Nanobody swaps on a helical face of a Prevotellaceae lysozyme

A phenylalanine on a helix of the target, a Prevotellaceae lysozyme, was the most distinctive residue of this site, with three of the starting nanobody's side chains gathered around it. All the structures were predicted, and every verdict on binding came from computing on those models rather than from measurement.

Target sequence: MPKKYRNGITKQEANDLFISDLSVTEEGLRKRVKVPLFQCEFDALVSLLYNAGVDLKAPKLFTHLENKEYQAAAEEFKDIINRGTASEKGLRNRRLKEVDIFNNSNYINN

Starting nanobody: EVQLVESGGGLVQAGGSLRLSCVASGITISGNLLAWYRQPPGNERDWVATIFYSFTMYADSVKGRFTVSRDNAKNTLYLQMNSLEPEDTATYYCWDFKYNIWGQGTLVTVSS

Co-folded model of the target and the binder:
């Protein structure tokens, strides 16, 4: 009985999908951003896109990156919080941690 | 040179505990997906646990007994293994997704 499943996914399958999604996110970011990024800036953007979706539009953020306005790009993270939803508070905290990674290489509390 | 080095393996009695370490050099692991795998004697390598920032996931066989964690300041990944069973006997490997690199492994032997 437990050796075969008709539906649902196993923990192994969930882990495989998670890794695949991260790969898609990192590849998508490399295609979208052609300006130089430090490791910490890349990591923060990957965290953002993984959480908010690889298709995240965020035109102000990506326009700032395109113009090498890194500090302004970092400030745009703070607006990606699903305002008015139950997740807003949690996303606000997450974005602040991501900004700290982006600006300061501070991965502490992550 | 980029490498991952596991340590902390050894012989332990069933019901005991061990803490494995995986120290990275030549790369920074802080923002990377990291995982533990194990290869039991004569068997294929099996996934054990994954960590990415605060997100963790565990194979069913180890859930509740093993805890994956990391210390970014020490550039080190950990696996705390509690309530060890003979079936946990394996060589344990750490893996970094971003760079697709493996450690050399550390042997854990759990005796009954």

Numbering runs sequentially along each chain, with no antibody scheme. The target's F18 formed a greasy patch with I19 and L22, flanked by the polar N15, E26, Q39 and D43 and by the loop residues Y107 and N110. Every swap was on the nanobody, and each variant was built on and compared with the best design so far, the incumbent.

The first variant was L33F in CDR1, where the leucine lay against the target's F18, I19 and L22. It was predicted to destabilize the complex severely, and no reliable binding pose emerged. Phenylalanine is greasy too, but its rigid ring was probably too bulky for the space.

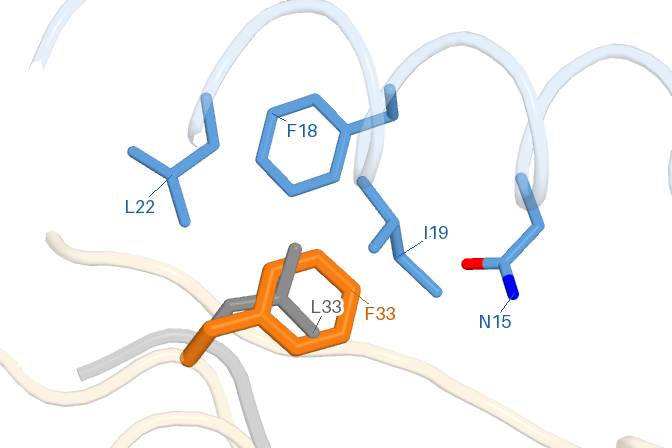
L33F beside the target's N15, F18, I19 and L22, with the old side chain gray, the new one orange and target residues blue. Only one of the repeated predictions is pictured each time, with dashes for its possible hydrogen bonds; the discussion ignores those that don't recur across predictions.

F97Y added a hydroxyl to a CDR3 ring that rested on the target's I19, L22 and S23. This was expected to help, and it became the incumbent. The tyrosine kept those contacts and hydrogen-bonded to the target's E26 and S23 backbone. It seemed to suit a spot where the greasy patch met a polar rim.

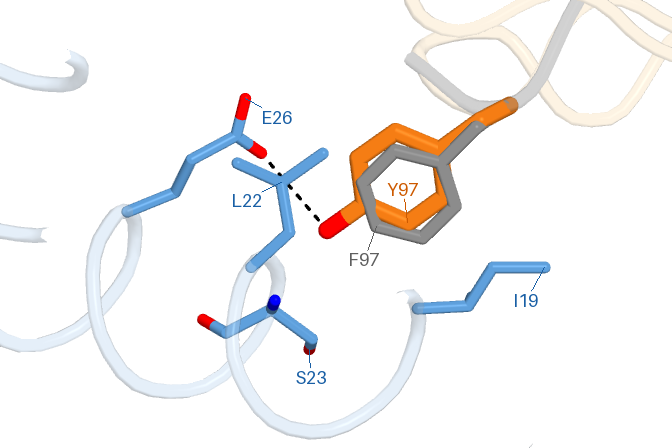
F97Y with the target's I19, L22, S23 and E26.

Y53R, F55L and Y99W came together. In CDR2, Y53 covered the target's I101, Y107 and N110 and F55 touched its F18, while Y99 in CDR3 only grazed its Q39. The trio was expected to hurt badly, leaving no dependable pose. Removing two aromatic rings may have cost too much packing, but no swap could be blamed individually.

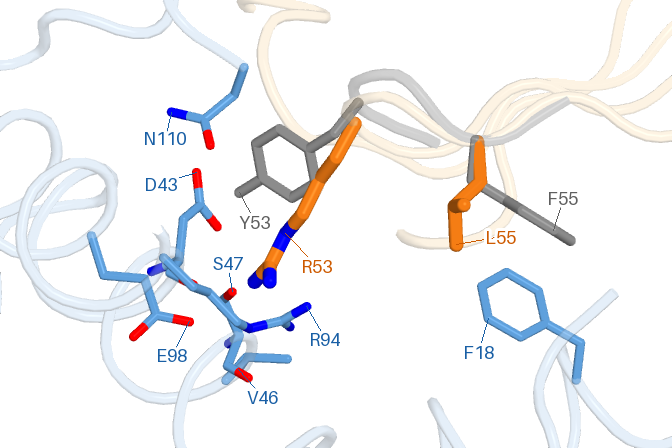
Y53R and F55L laid onto the earlier pose, near the target's F18, D43, R94 and N110.

F55Y put a hydroxyl on the ring touching the target's F18. The prediction was a much less stable complex. The tyrosine still met F18, but the binder's Y53 lost the target's Y107, and its K98 lost a salt bridge to E26. Accommodating the hydroxyl may have shifted the whole nanobody.

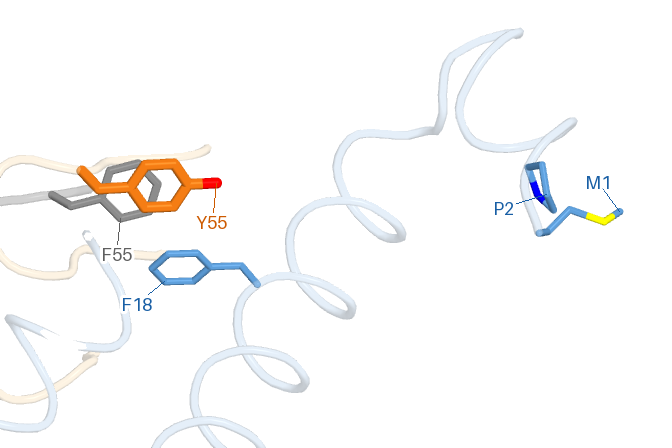
F55Y with the target's M1, P2 and F18.

F52V shrank a CDR2 side chain seated on the target's F18 and L22. It was predicted to destabilize binding sharply, and the model could not place the nanobody with confidence. Valine probably fell short of the surface the ring had covered.

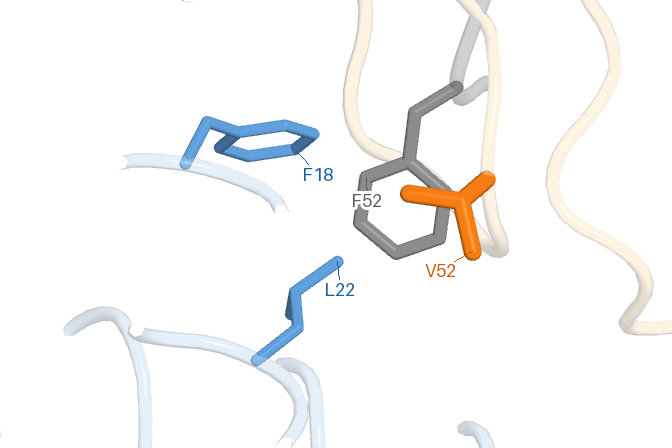
F52V with the target's F18 and L22.

In CDR2, T50I replaced a threonine that hydrogen-bonded to the target's N15. This was expected to hurt a great deal, and no trustworthy pose remained. Isoleucine is branched like threonine but larger and without a hydroxyl, so it likely crowded the asparagine while offering it no partner.

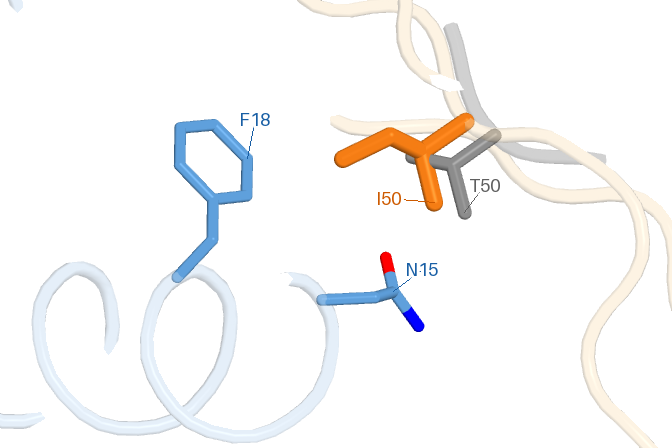
T50I with the target's N15 and F18.

S30Q lengthened a CDR1 residue lying against the target's Y107. Strong destabilization was predicted. The glutamine still touched Y107, while the binder's K98 lost its salt bridge to the target's E26. The contacts did not fully explain so large a drop, though a longer side chain may have nudged the pose.

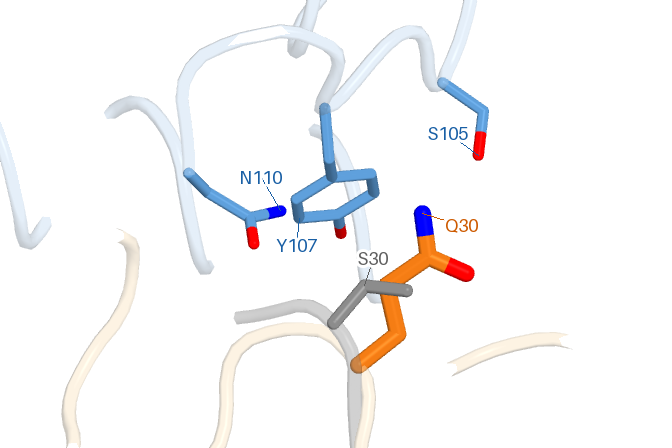
S30Q with the target's S105, Y107 and N110.

The CDR2 serine changed in S54H had only brushed the target's N110. The swap was expected to hurt severely and gave no convincing pose. So faint a contact explained little; perhaps the ring lacked room, or the CDR2 turn depended on serine.

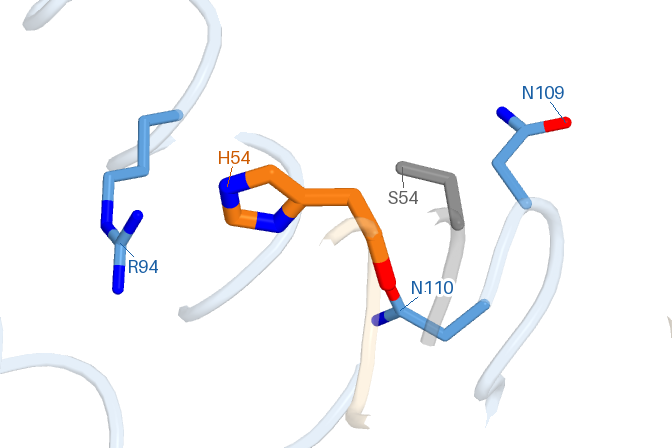
S54H with the target's R94, N109 and N110.

Another variant combined L33N, F52Y and Y53R. The first two old residues sat on the target's F18 and L22, with L33 also on I19, and Y53 lay across its I101, Y107 and N110. The complex was predicted to be far less stable, with no settled pose. All three swaps added polarity to packed positions, a plausible joint cause.

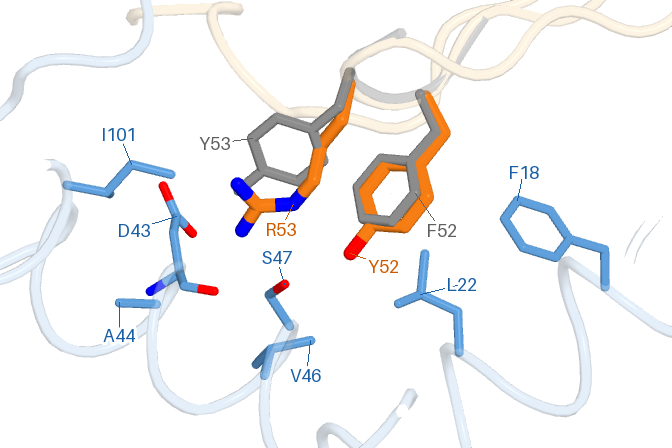
Y53R and F52Y laid onto the earlier pose, near the target's F18, L22, D43 and I101.

S30A, T50P and F55M altered residues that met the target's Y107, N15 and F18, respectively. Together they were expected to hurt heavily, and the pose became uncertain. Proline removed the hydrogen-bonding hydroxyl and may have distorted the strand, though its share could not be separated from the others'.

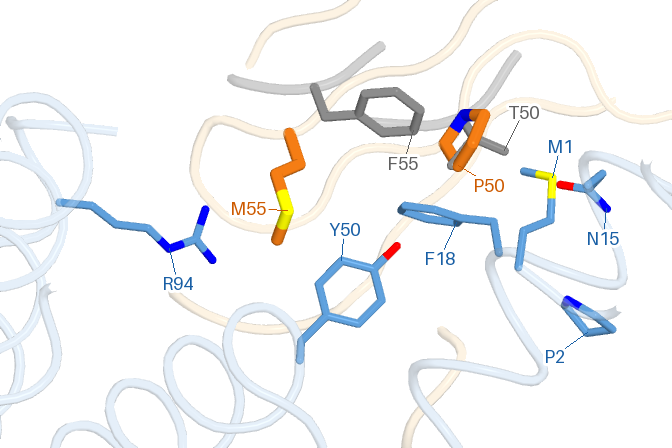
F55M and T50P with nearby target residues, including N15 and F18.

K98R changed a CDR3 lysine that formed salt bridges with the target's E26 and D43 and leaned on its Q39. It was predicted to stabilize the complex and joined F97Y in the incumbent. Arginine kept the D43 bridge and the Q39 contact but not the E26 bridge, so the contacts alone did not explain the gain. Its broad, flat charged group may have paired better with the aspartate.

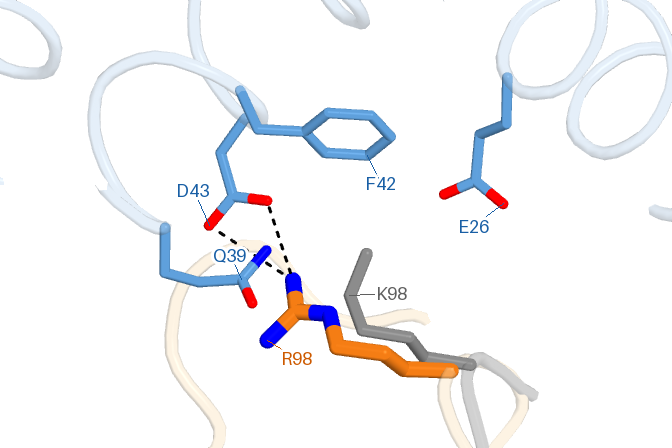
K98R with the target's E26, Q39, F42 and D43.

G31N gave a side chain to a CDR1 glycine that just skimmed the target's D43 and Y107. This was expected to hurt. The asparagine packed against both and hydrogen-bonded to D43, yet the added contacts did not pay off. The loop may have needed glycine's small size or backbone freedom.

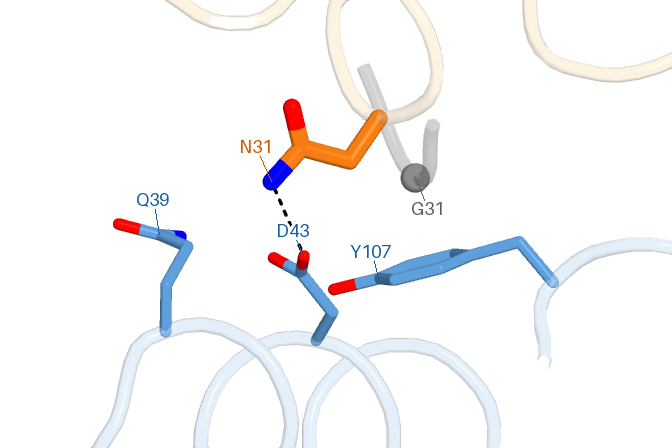
G31N with the target's Q39, D43 and Y107.

G31V, F52Y and Y97P were tried together. They replaced that glycine, the ring on the target's F18 and L22, and the tyrosine spanning its I19, L22, S23 and E26. A large loss of stability was predicted, without a credible pose. Crowding in CDR1, a buried hydroxyl or a kinked CDR3 could each have contributed.

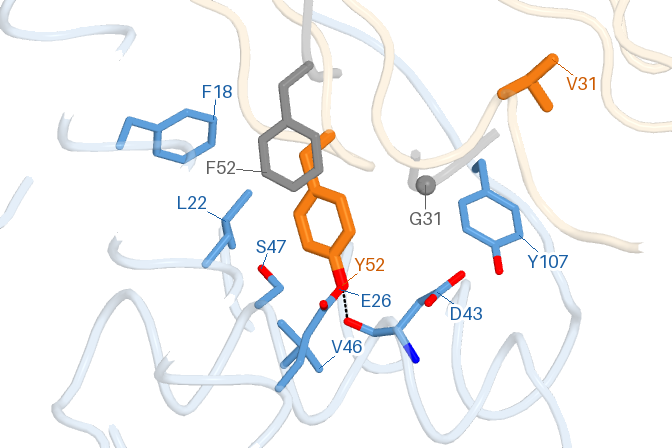
F52Y and G31V with nearby target residues, including F18, L22, D43 and Y107.

S30A, N32I and Y97M made up the next variant. S30 touched the target's Y107, N32 in CDR1 had no consistent partner, and Y97 combined packing with hydrogen bonds to the target's S23 and E26. The set was expected to help, and all three swaps entered the incumbent. Alanine stayed on Y107, isoleucine lightly touched Q39 and D43, and methionine kept the tyrosine's packing without its hydrogen bonds. The binder's T28 gained a backbone hydrogen bond to the target's Q39, and its R98 reached the target's F42 while nearing the like-charged R30. The loops may have settled more snugly, but no single swap could take the credit.

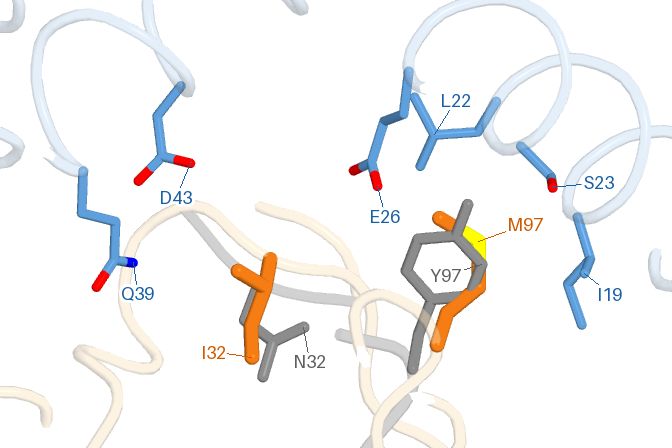
Y97M and N32I with the target's I19, L22, S23, E26, Q39 and D43.

F52V, M57N and M97H changed the ring on the target's F18 and L22, a CDR2 methionine on its A14 and N15, and the methionine running from its I19 to E26. They were predicted to destabilize the complex greatly, and no firm pose was found. F52V had done similar damage alone, so it may have sufficed here.

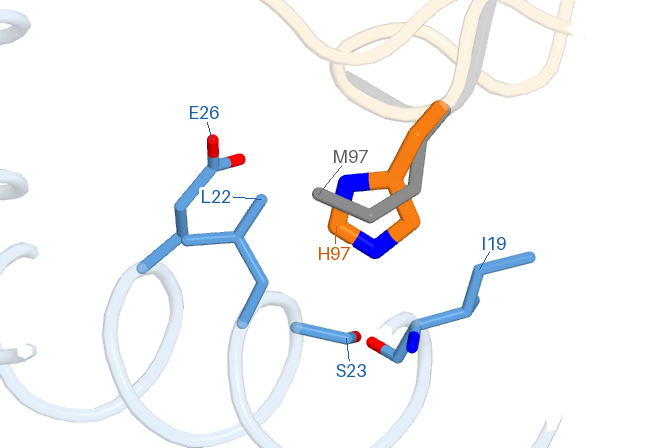
M97H laid onto the earlier pose, with the target's I19, L22, S23 and E26.

R98Y replaced an arginine that by then bridged to the target's E26 and D43, lay on its F42 and sat near its R30. The swap was expected to hurt substantially. Tyrosine packed on Q39 and F42 but made neither salt bridge. Pairing with the acidic residues apparently mattered more than relieving the repulsion from R30.

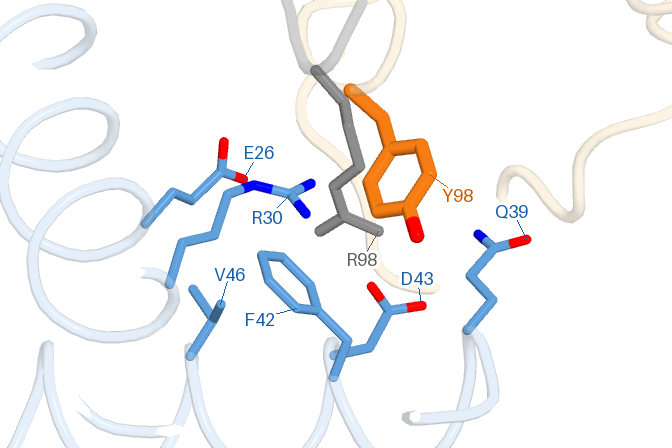
R98Y with the target's E26, R30, Q39, F42, D43 and V46.

G31L put a greasy side chain on the glycine beside the target's D43 and Y107. The modelled complex was strongly destabilized. Leucine packed on both, and the binder's T28 reached Y107, but its Y53 lost that residue. As with asparagine, filling this gap seemed to disturb the fit around it.

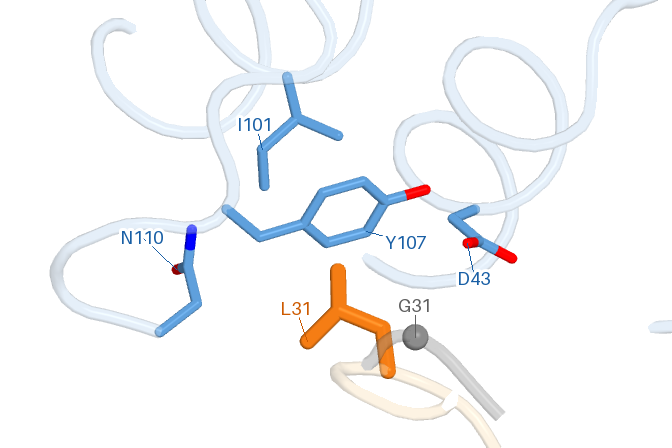
G31L with the target's D43, I101, Y107 and N110.

The best design overall carried S30A, N32I, F97M and K98R. It was predicted to bind far better than the start, with a confidently modelled interface.

Final nanobody: EVQLVESGGGLVQAGGSLRLSCVASGITIAGILLAWYRQPPGNERDWVATIFYSFTMYADSVKGRFTVSRDNAKNTLYLQMNSLEPEDTATYYCWDMRYNIWGQGTLVTVSS

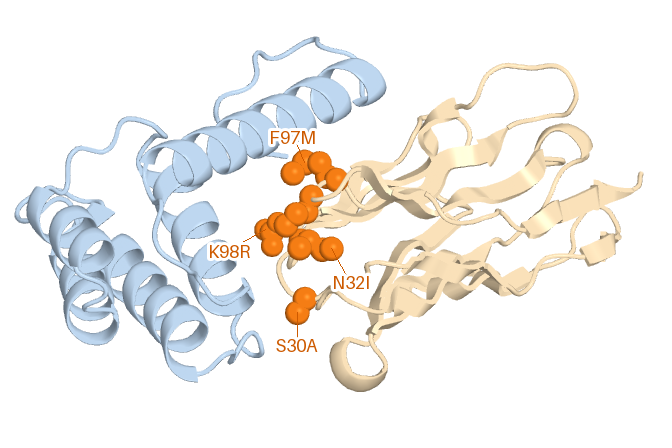
The final complex, with the target pale blue, the nanobody pale orange and the side chains that differ from the start as orange spheres.

The predictions favored close-fitting hydrophobic cover for the target's F18, I19 and L22, supplied by the binder's L33, F52, W95 and M97. Position 97 could also use tyrosine, whose hydroxyl reached the polar rim. The target's N15 was served by hydrogen bonds from the binder's T50 and framework W47, with M57 packed alongside, and its I101, Y107 and N110 by the ring of Y53, which was never swapped alone. Near the target's E26 and D43, the models favored a positive charge at binder position 98, preferably arginine.

They also favored keeping the binder small at 30, 31 and 54, with alanine or serine, glycine and serine respectively. The things to avoid were extra bulk at those positions or at 33, a valine in place of the ring at 52, an added hydroxyl at 55, and the loss of either the hydroxyl at 50 or the charge at 98.